# A nanobody CDR3 against a Caldilineaceae response regulator

The target was a response regulator transcription factor from Caldilineaceae, possibly a single domain of the full protein.

Target sequence: MSPDARSISVMIIAPAGIWRDALVSLVRAQPDLALRSVTDDLTAARSELAQAPVHALIADIGLGEGELAAFAGWLHANAPGVRCVVAVDAQSQQDGFRTMGVHATLLKGCLDEGLLRASVDLAH

The site spanned a helical face, carrying target residues Arg20, Asp21, Val24, Ser25 and Arg28, and a neighbouring stretch, mostly strand, from Leu35 to Val38.

Starting nanobody: QVQLVESGGGLVQAGGSLRLSCAASERTFDLYLAGWFRQAPGKEREFVAAISRNGDKIDYADSVKGRFTISRDNNKNTISLQMNSLKPEDTAVYYCAADSVKVFSRSEVLFEHWGQGTQVTVSS

Predicted complex (target, then binder):
Amino acid sequence: MSPDARSISVMIIAPAGIWRDALVSLVRAQPDLALRSVTDDLTAARSELAQAPVHALIADIGLGEGELAAFAGWLHANAPGVRCVVAVDAQSQQDGFRTMGVHATLLKGCLDEGLLRASVDLAH
Amino acid sequence: QVQLVESGGGLVQAGGSLRLSCAASERTFDLYLAGWFRQAPGKEREFVAAISRNGDKIDYADSVKGRFTISRDNNKNTISLQMNSLKPEDTAVYYCAADSVKVFSRSEVLFEHWGQGTQVTVSS
């Protein structure tokens, strides 16, 4: 019996680096979140999501705004139940994502247990 | 709970060879990321080698590249490290480590499961 059956499953899509490692550590510290996969490749993410969606994903703006826009469009069409969170460098980037099916943004410089959980929670 | 048990450590002369083995308590097919780390006395634990589930991605620390070979046998649920041309500076406790998340990385934070370690001592 998998303990993840009642957990919020999470995918992280981000370039390797200190920020991604910090996010992994933070997600793993949350008892109600279950990290499913980590990749830096949006094509690999699409393939995985098509086979087995997650509850939420966190995508790093460093993957590219145009690439993320295309990904959000794909997600809306192919995995609409997945909550999409974009991790941004500044709050001013938030407006660019609001019309693309992005459910929340997460400020990369202020990784915080409460903000992380609020961003991935489907009930809010 | 994944348990990892290392074996094959010991005392060896400089220039010699050792093969470390790591037995896993569950299917290593489910451990997407597997690797070896080492810790010499008074030093931080450091990355040695990593291998993906299918062996299509392999990474080595620069200090061991060309001398060490990581492999895995998912039918026997083992992860191995062949160490050739050993040097006194390879003296350390060697740890098998693995993770079930679909990620390839050398970062220690991405390895959730750890063995107890096996001592390798290389005499000059």
């Amino acid at each position: 019996m998998s303990p993840d059956a009642r957990s919020i499953s999470v995918m992280i899509i981000a370039p390797a680096g200190i920020w991604r490692d910090a996010l992994v550590s933070l997600v793993r510290a949350q008892p109600d979140l279950a990290l499913r996969s980590v990749t830096d490749d949006l094509t690999a993410a699409r393939s995985e999501l098509a086979q087995a969606p997650v509850h939420a994903l966190i995508a790093d703006i460093g993957l590219g705004e145009g690439e993320l826009a295309a990904f959000a469009g794909w997600l809306h069409a192919n995995a609409p139940g997945v909550r999409c969170v974009v991790a941004v460098d500044a709050q001013s980037q938030q407006d660019g994502f609001r019309t693309m099916g992005v459910h929340a943004t997460l400020l990369k410089g202020c990784l915080d247990e409460g903000l992380l959980r609020a961003s991935v929670d489907l009930a809010h | 709970q994944v348990q990892l048990v290392e074996s094959g450590g010991g005392l060896v002369q400089a220039g010699g060879s050792l093969r470390l083995s790591c037995a896993a308590s569950e299917r290593t097919f489910d451990l997407y990321l597997a690797g070896w780390f080492r810790q010499a006395p008074g030093k931080e634990r450091e990355f040695v080698a990593a291998i993906s589930r299918n062996g299509d991605k392999i990474d080595y620390a620069d200090s061991v590249k060309g001398r060490f070979t990581i492999s895995r046998d998912n039918n026997k649920n083992t992860i191995s490290l062949q160490m050739n041309s050993l040097k006194p500076e390879d003296t350390a406790v060697y740890y098998c480590a693995a993770d079930s998340v679909k990620v390839f990385s050398r970062s220690e934070v991405l390895f959730e499961h750890w063995g107890q370690g096996t001592q390798v001592t290389v005499s000059s």

Residues were numbered sequentially along each chain, not by an antibody scheme. The nanobody met the site through CDR3, where all the mutations fell. Each mutant was made from the best design so far, called the template, and compared with it. Every structure and every effect on binding was computed rather than measured.

## CDR3 along the target helix

D99F replaced binder Asp99, which formed a salt bridge with target Arg28. Relative to the template, predicted affinity was lowered. The mutant could not be placed reliably on the target. Phenylalanine has no charge to pair with arginine, so losing the salt bridge was a plausible cause.

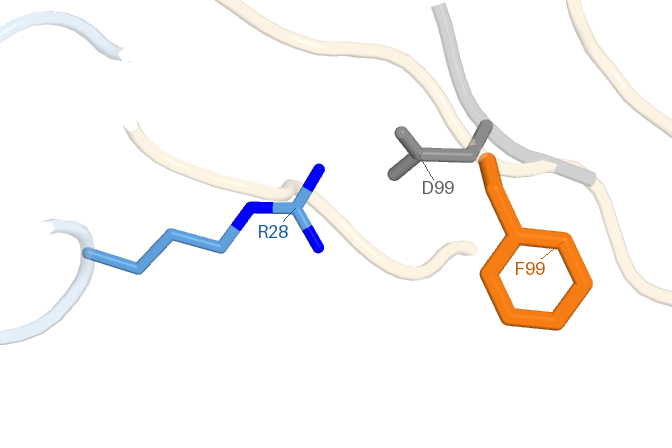
D99F laid onto the template's pose beside target Arg28, with the old side chain gray, the new one orange and the target blue. These views use one predicted model apiece and draw its polar contacts as dashes; the text follows the consensus of the predictions, so the two can differ.

L110R put arginine in place of binder Leu110, which rested against target Val24. The computed verdict was a probable impairment. No dependable pose emerged, perhaps because a positive charge suited neither the valine nor the target arginines nearby.

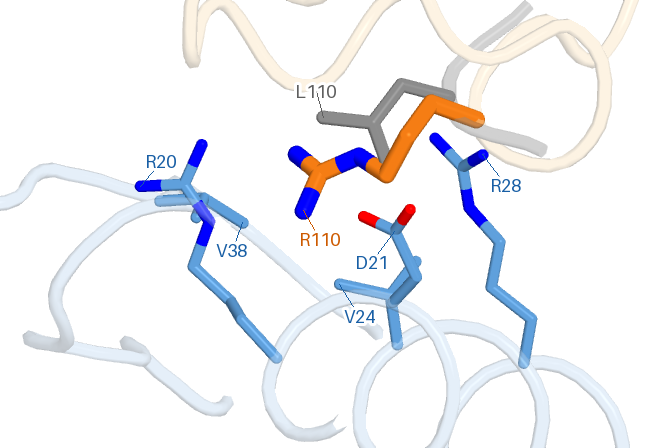
L110R laid onto the template's pose, among target Arg20, Asp21, Val24, Arg28 and Val38.

F104W enlarged binder Phe104, which had no consistent contact with the target. The mutant's modelled grip was looser than before. Its placement was uncertain, and the contacts offered no explanation.

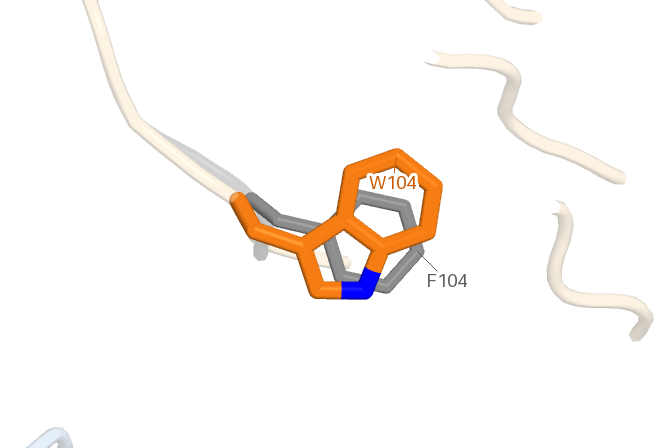
F104W, with no target residue close enough to be drawn.

V109I lengthened binder Val109, which lay against target Asp21 and Ser25 and made a backbone hydrogen bond to Arg28. Predicted affinity fell below the template's. The complex had no well-defined arrangement, and there may have been little room for a longer side chain against the helix.

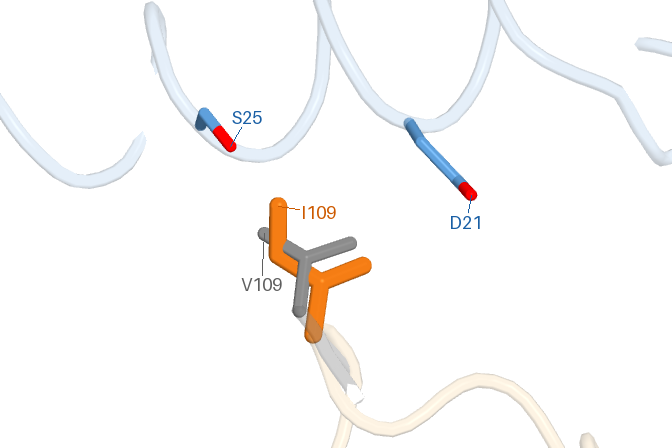
V109I beside target Asp21 and Ser25.

S107L removed the hydroxyl of binder Ser107, a hydrogen-bond partner of target Asp21. The prediction was for impaired binding. No reliable pose was found. Leucine's side chain cannot donate a hydrogen bond, and its bulk probably sat poorly beside a carboxylate.

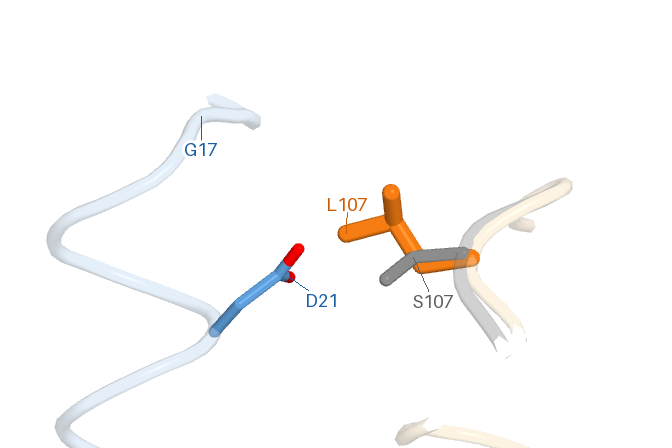
S107L laid onto the template's pose, near target Gly17 and Asp21.

L110Q exchanged binder Leu110, the partner of target Val24, for a polar residue of similar size. The expected grip was looser than the template's. The binding geometry was unresolved, but a flexible amide presumably covered the valine less well than leucine had.

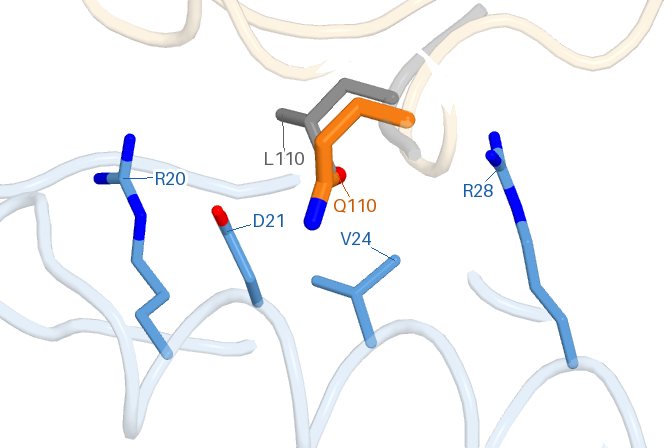
L110Q laid onto the template's pose, with target Arg20, Asp21, Val24 and Arg28.

S107K placed a positive charge where binder Ser107 hydrogen-bonded to target Asp21. Computed affinity was lowered. Although lysine can pair with aspartate, no trustworthy pose supported such a pairing. Together with S107L, this suggested that the position needed serine's short reach. The starting design remained the template.

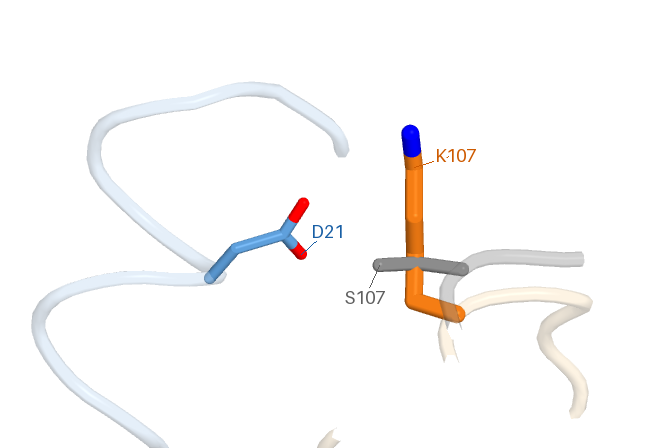
S107K beside target Asp21.

## The strand edge

V101A trimmed binder Val101, which lay across target Leu35, Arg36, Ser37 and Val38. In the prediction this was a probable wash, and Val101 was kept. Ala101 touched only Leu35, while binder Lys102 gained a main-chain hydrogen bond with target Arg36 and contact with Ser37. Binder Val109 lost its backbone bond to target Arg28, so gains and losses may have cancelled.

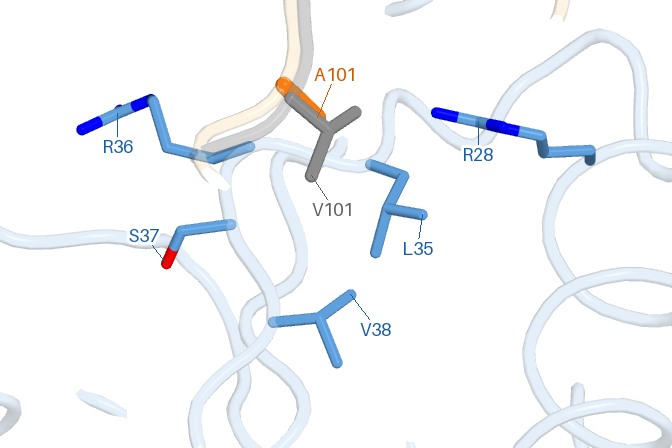
V101A with target Arg28, Leu35, Arg36, Ser37 and Val38.

## Around target Val24 and Arg28

L110Y introduced a phenol ring where binder Leu110 met target Val24. The modelled grip was tighter than before, and this mutant became the template. Tyr110 kept the Val24 contact, also pressed against target Asp21 and Val38, and hydrogen-bonded to Arg20 and Asp21. Unlike arginine or glutamine, tyrosine offered a broad, rigid nonpolar surface with a polar tip, which probably suited valines bordered by charged residues.

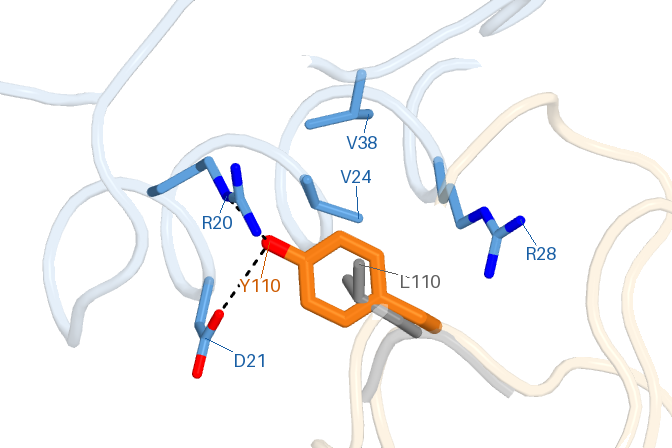
L110Y among target Arg20, Asp21, Val24, Arg28 and Val38.

E112R reversed the charge of binder Glu112, which only grazed target Arg28. Predicted affinity was raised, making L110Y/E112R the template. Arg112 lay against Arg28 despite their like charges. Arginines can stack their flat guanidinium groups, so packing may have outweighed repulsion, although the contacts did not settle the matter.

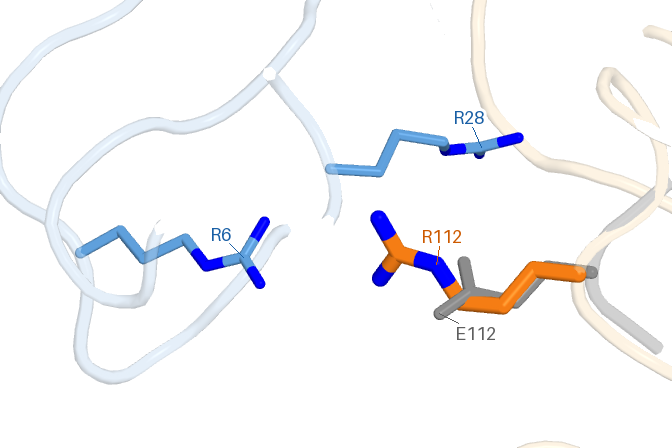
E112R near target Arg6 and Arg28.

F111Y added a hydroxyl to binder Phe111, which had only marginal contact with target Arg28. The calculation pointed to a large impairment. Tyr111 made no lasting contact with the target, but losing so faint a touch hardly explained the size of the drop. The phenylalanine may have helped to support the loop itself.

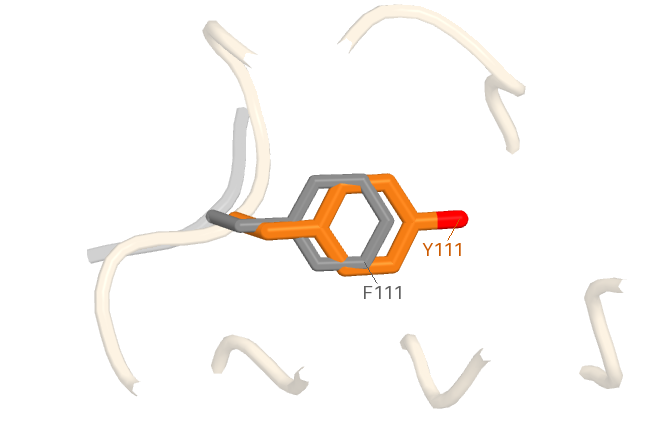
F111Y, with no target residue near enough to appear.

V109K put a long, charged side chain at binder Val109, which contacted target Asp21 and Ser25 and had a backbone bond to Arg28. The predicted grip was far looser than before. Lys109 merely brushed those residues, and the backbone bond was gone. As with isoleucine, a side chain longer than valine seemed to keep the loop from seating on the helix.

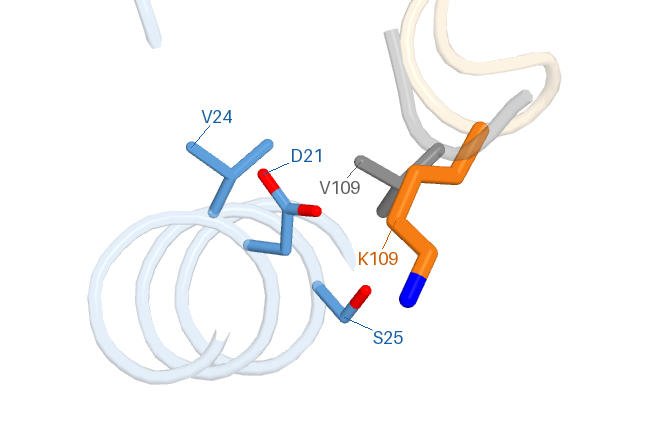
V109K beside target Asp21, Val24 and Ser25.

R112D placed an acid at binder Arg112, which lay against target Arg28. Relative to the template, expected affinity was lowered, and Arg112 stayed. Asp112 touched Arg28 and formed a salt bridge with it, but binder Asp99 lost its own bridge to that residue. Binder Lys102 also lost its main-chain bond to target Arg36 and its contact with Ser37, while binder Val101 gained contact with target Val38. An acid at 112 may have competed with Asp99 and shifted the loop, which would also fit the benefit of replacing glutamate.

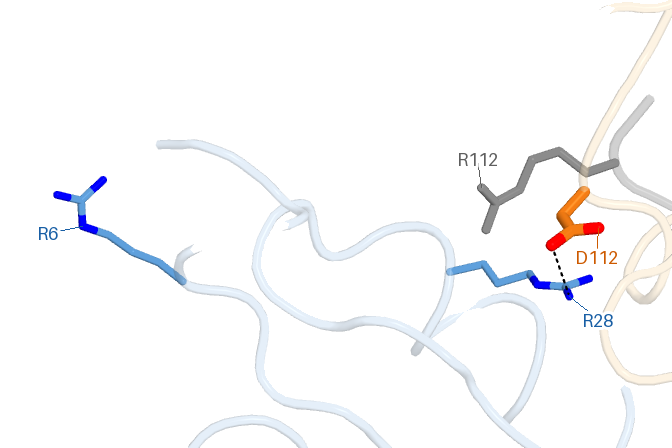
R112D near target Arg6 and Arg28.

## Around target Val38

V103A shortened binder Val103, which sat against target Val38. The computed result was a probable improvement, and the template became V103A/L110Y/E112R. Ala103 still reached Val38, and binder Val101 gained contact with target Arg28. The smaller side chain probably let the loop settle closer.

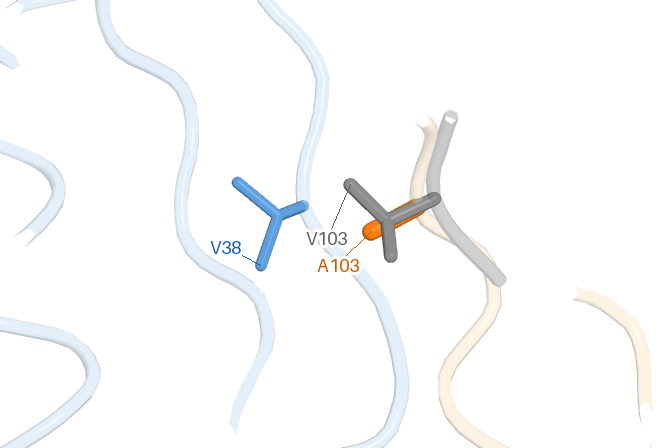
V103A beside target Val38.

A103I put a larger, branched side chain where binder Ala103 touched target Val38. The modelled grip was far looser than the template's. Ile103 still met Val38, but binder Val101 lost its contact with target Arg28. The order of preference, alanine over valine over isoleucine, suggested that space mattered more here than added hydrophobic surface.

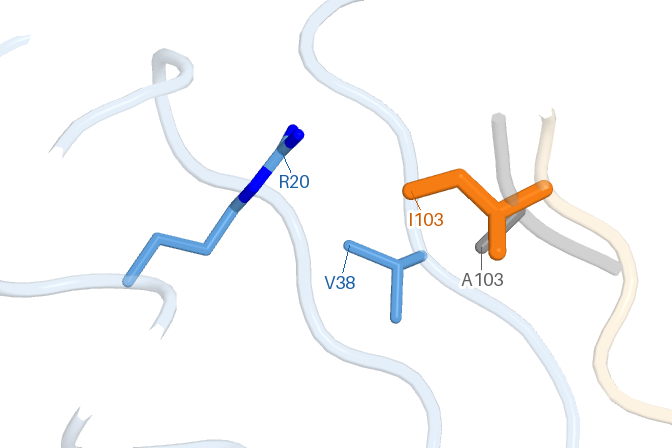
A103I with target Arg20 and Val38.

Y110T removed the ring of binder Tyr110, which covered target Val24 and Val38, hydrogen-bonded to Arg20 and Asp21, and in this template made a backbone bond to Arg28. Predicted affinity was sharply lowered, so Tyr110 was retained. The mutant had no credible pose. Threonine kept a hydroxyl but was presumably too short to span the valines and reach the charged residues.

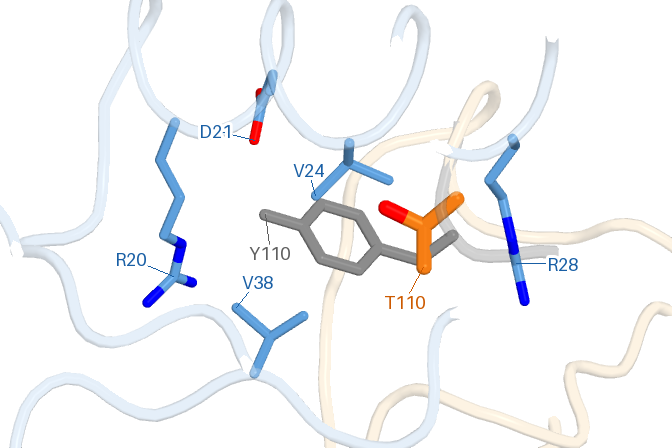
Y110T laid onto the template's pose, among target Arg20, Asp21, Val24, Arg28 and Val38.

## The whole interface

The best design was V103A/L110Y/E112R. Its predicted binding was far better than that of the starting nanobody, and its interface was modelled with confidence.

Final nanobody: QVQLVESGGGLVQAGGSLRLSCAASERTFDLYLAGWFRQAPGKEREFVAAISRNGDKIDYADSVKGRFTISRDNNKNTISLQMNSLKPEDTAVYYCAADSVKAFSRSEVYFRHWGQGTQVTVSS

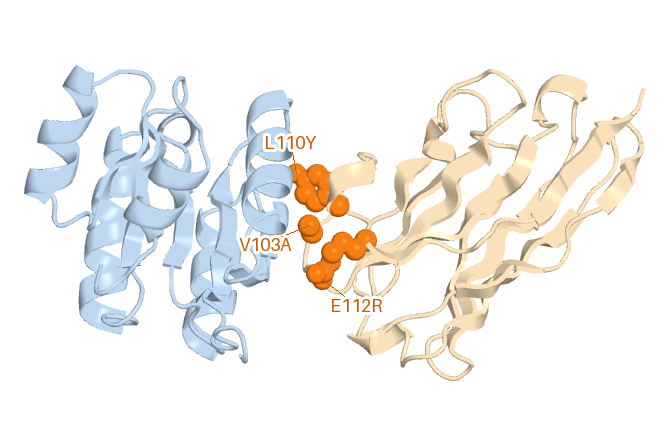
The final complex, with the target pale blue, the binder pale orange and the side chains of V103A/L110Y/E112R as orange spheres.

The predictions favored a CDR3 that held the target's helix and strand together. On the helix, they favored tyrosine at binder position 110, reaching across target Val24 and Val38 and bonding to Arg20 and Asp21. They also favored a short hydrogen-bonding serine at 107 and a compact valine at 109, both against target Asp21. Target Arg28 was best served by a salt bridge from binder Asp99, backbone bonds from Val109 and Tyr110, and packing from Arg112.

Along the strand, binder Lys102 paired its main chain with target Arg36 and Val38 and touched Ser37 and Glu48, although its side chain was never varied. Binder position 101 accepted valine or alanine, and 103 did best with alanine.

The predictions disfavored longer side chains at binder positions 103, 107 and 109, polar nonaromatic residues at 110, an acid at 112, and trading Asp99 for phenylalanine. They also favored leaving binder Phe104 and Phe111 alone, even though those residues made little or no contact with the target.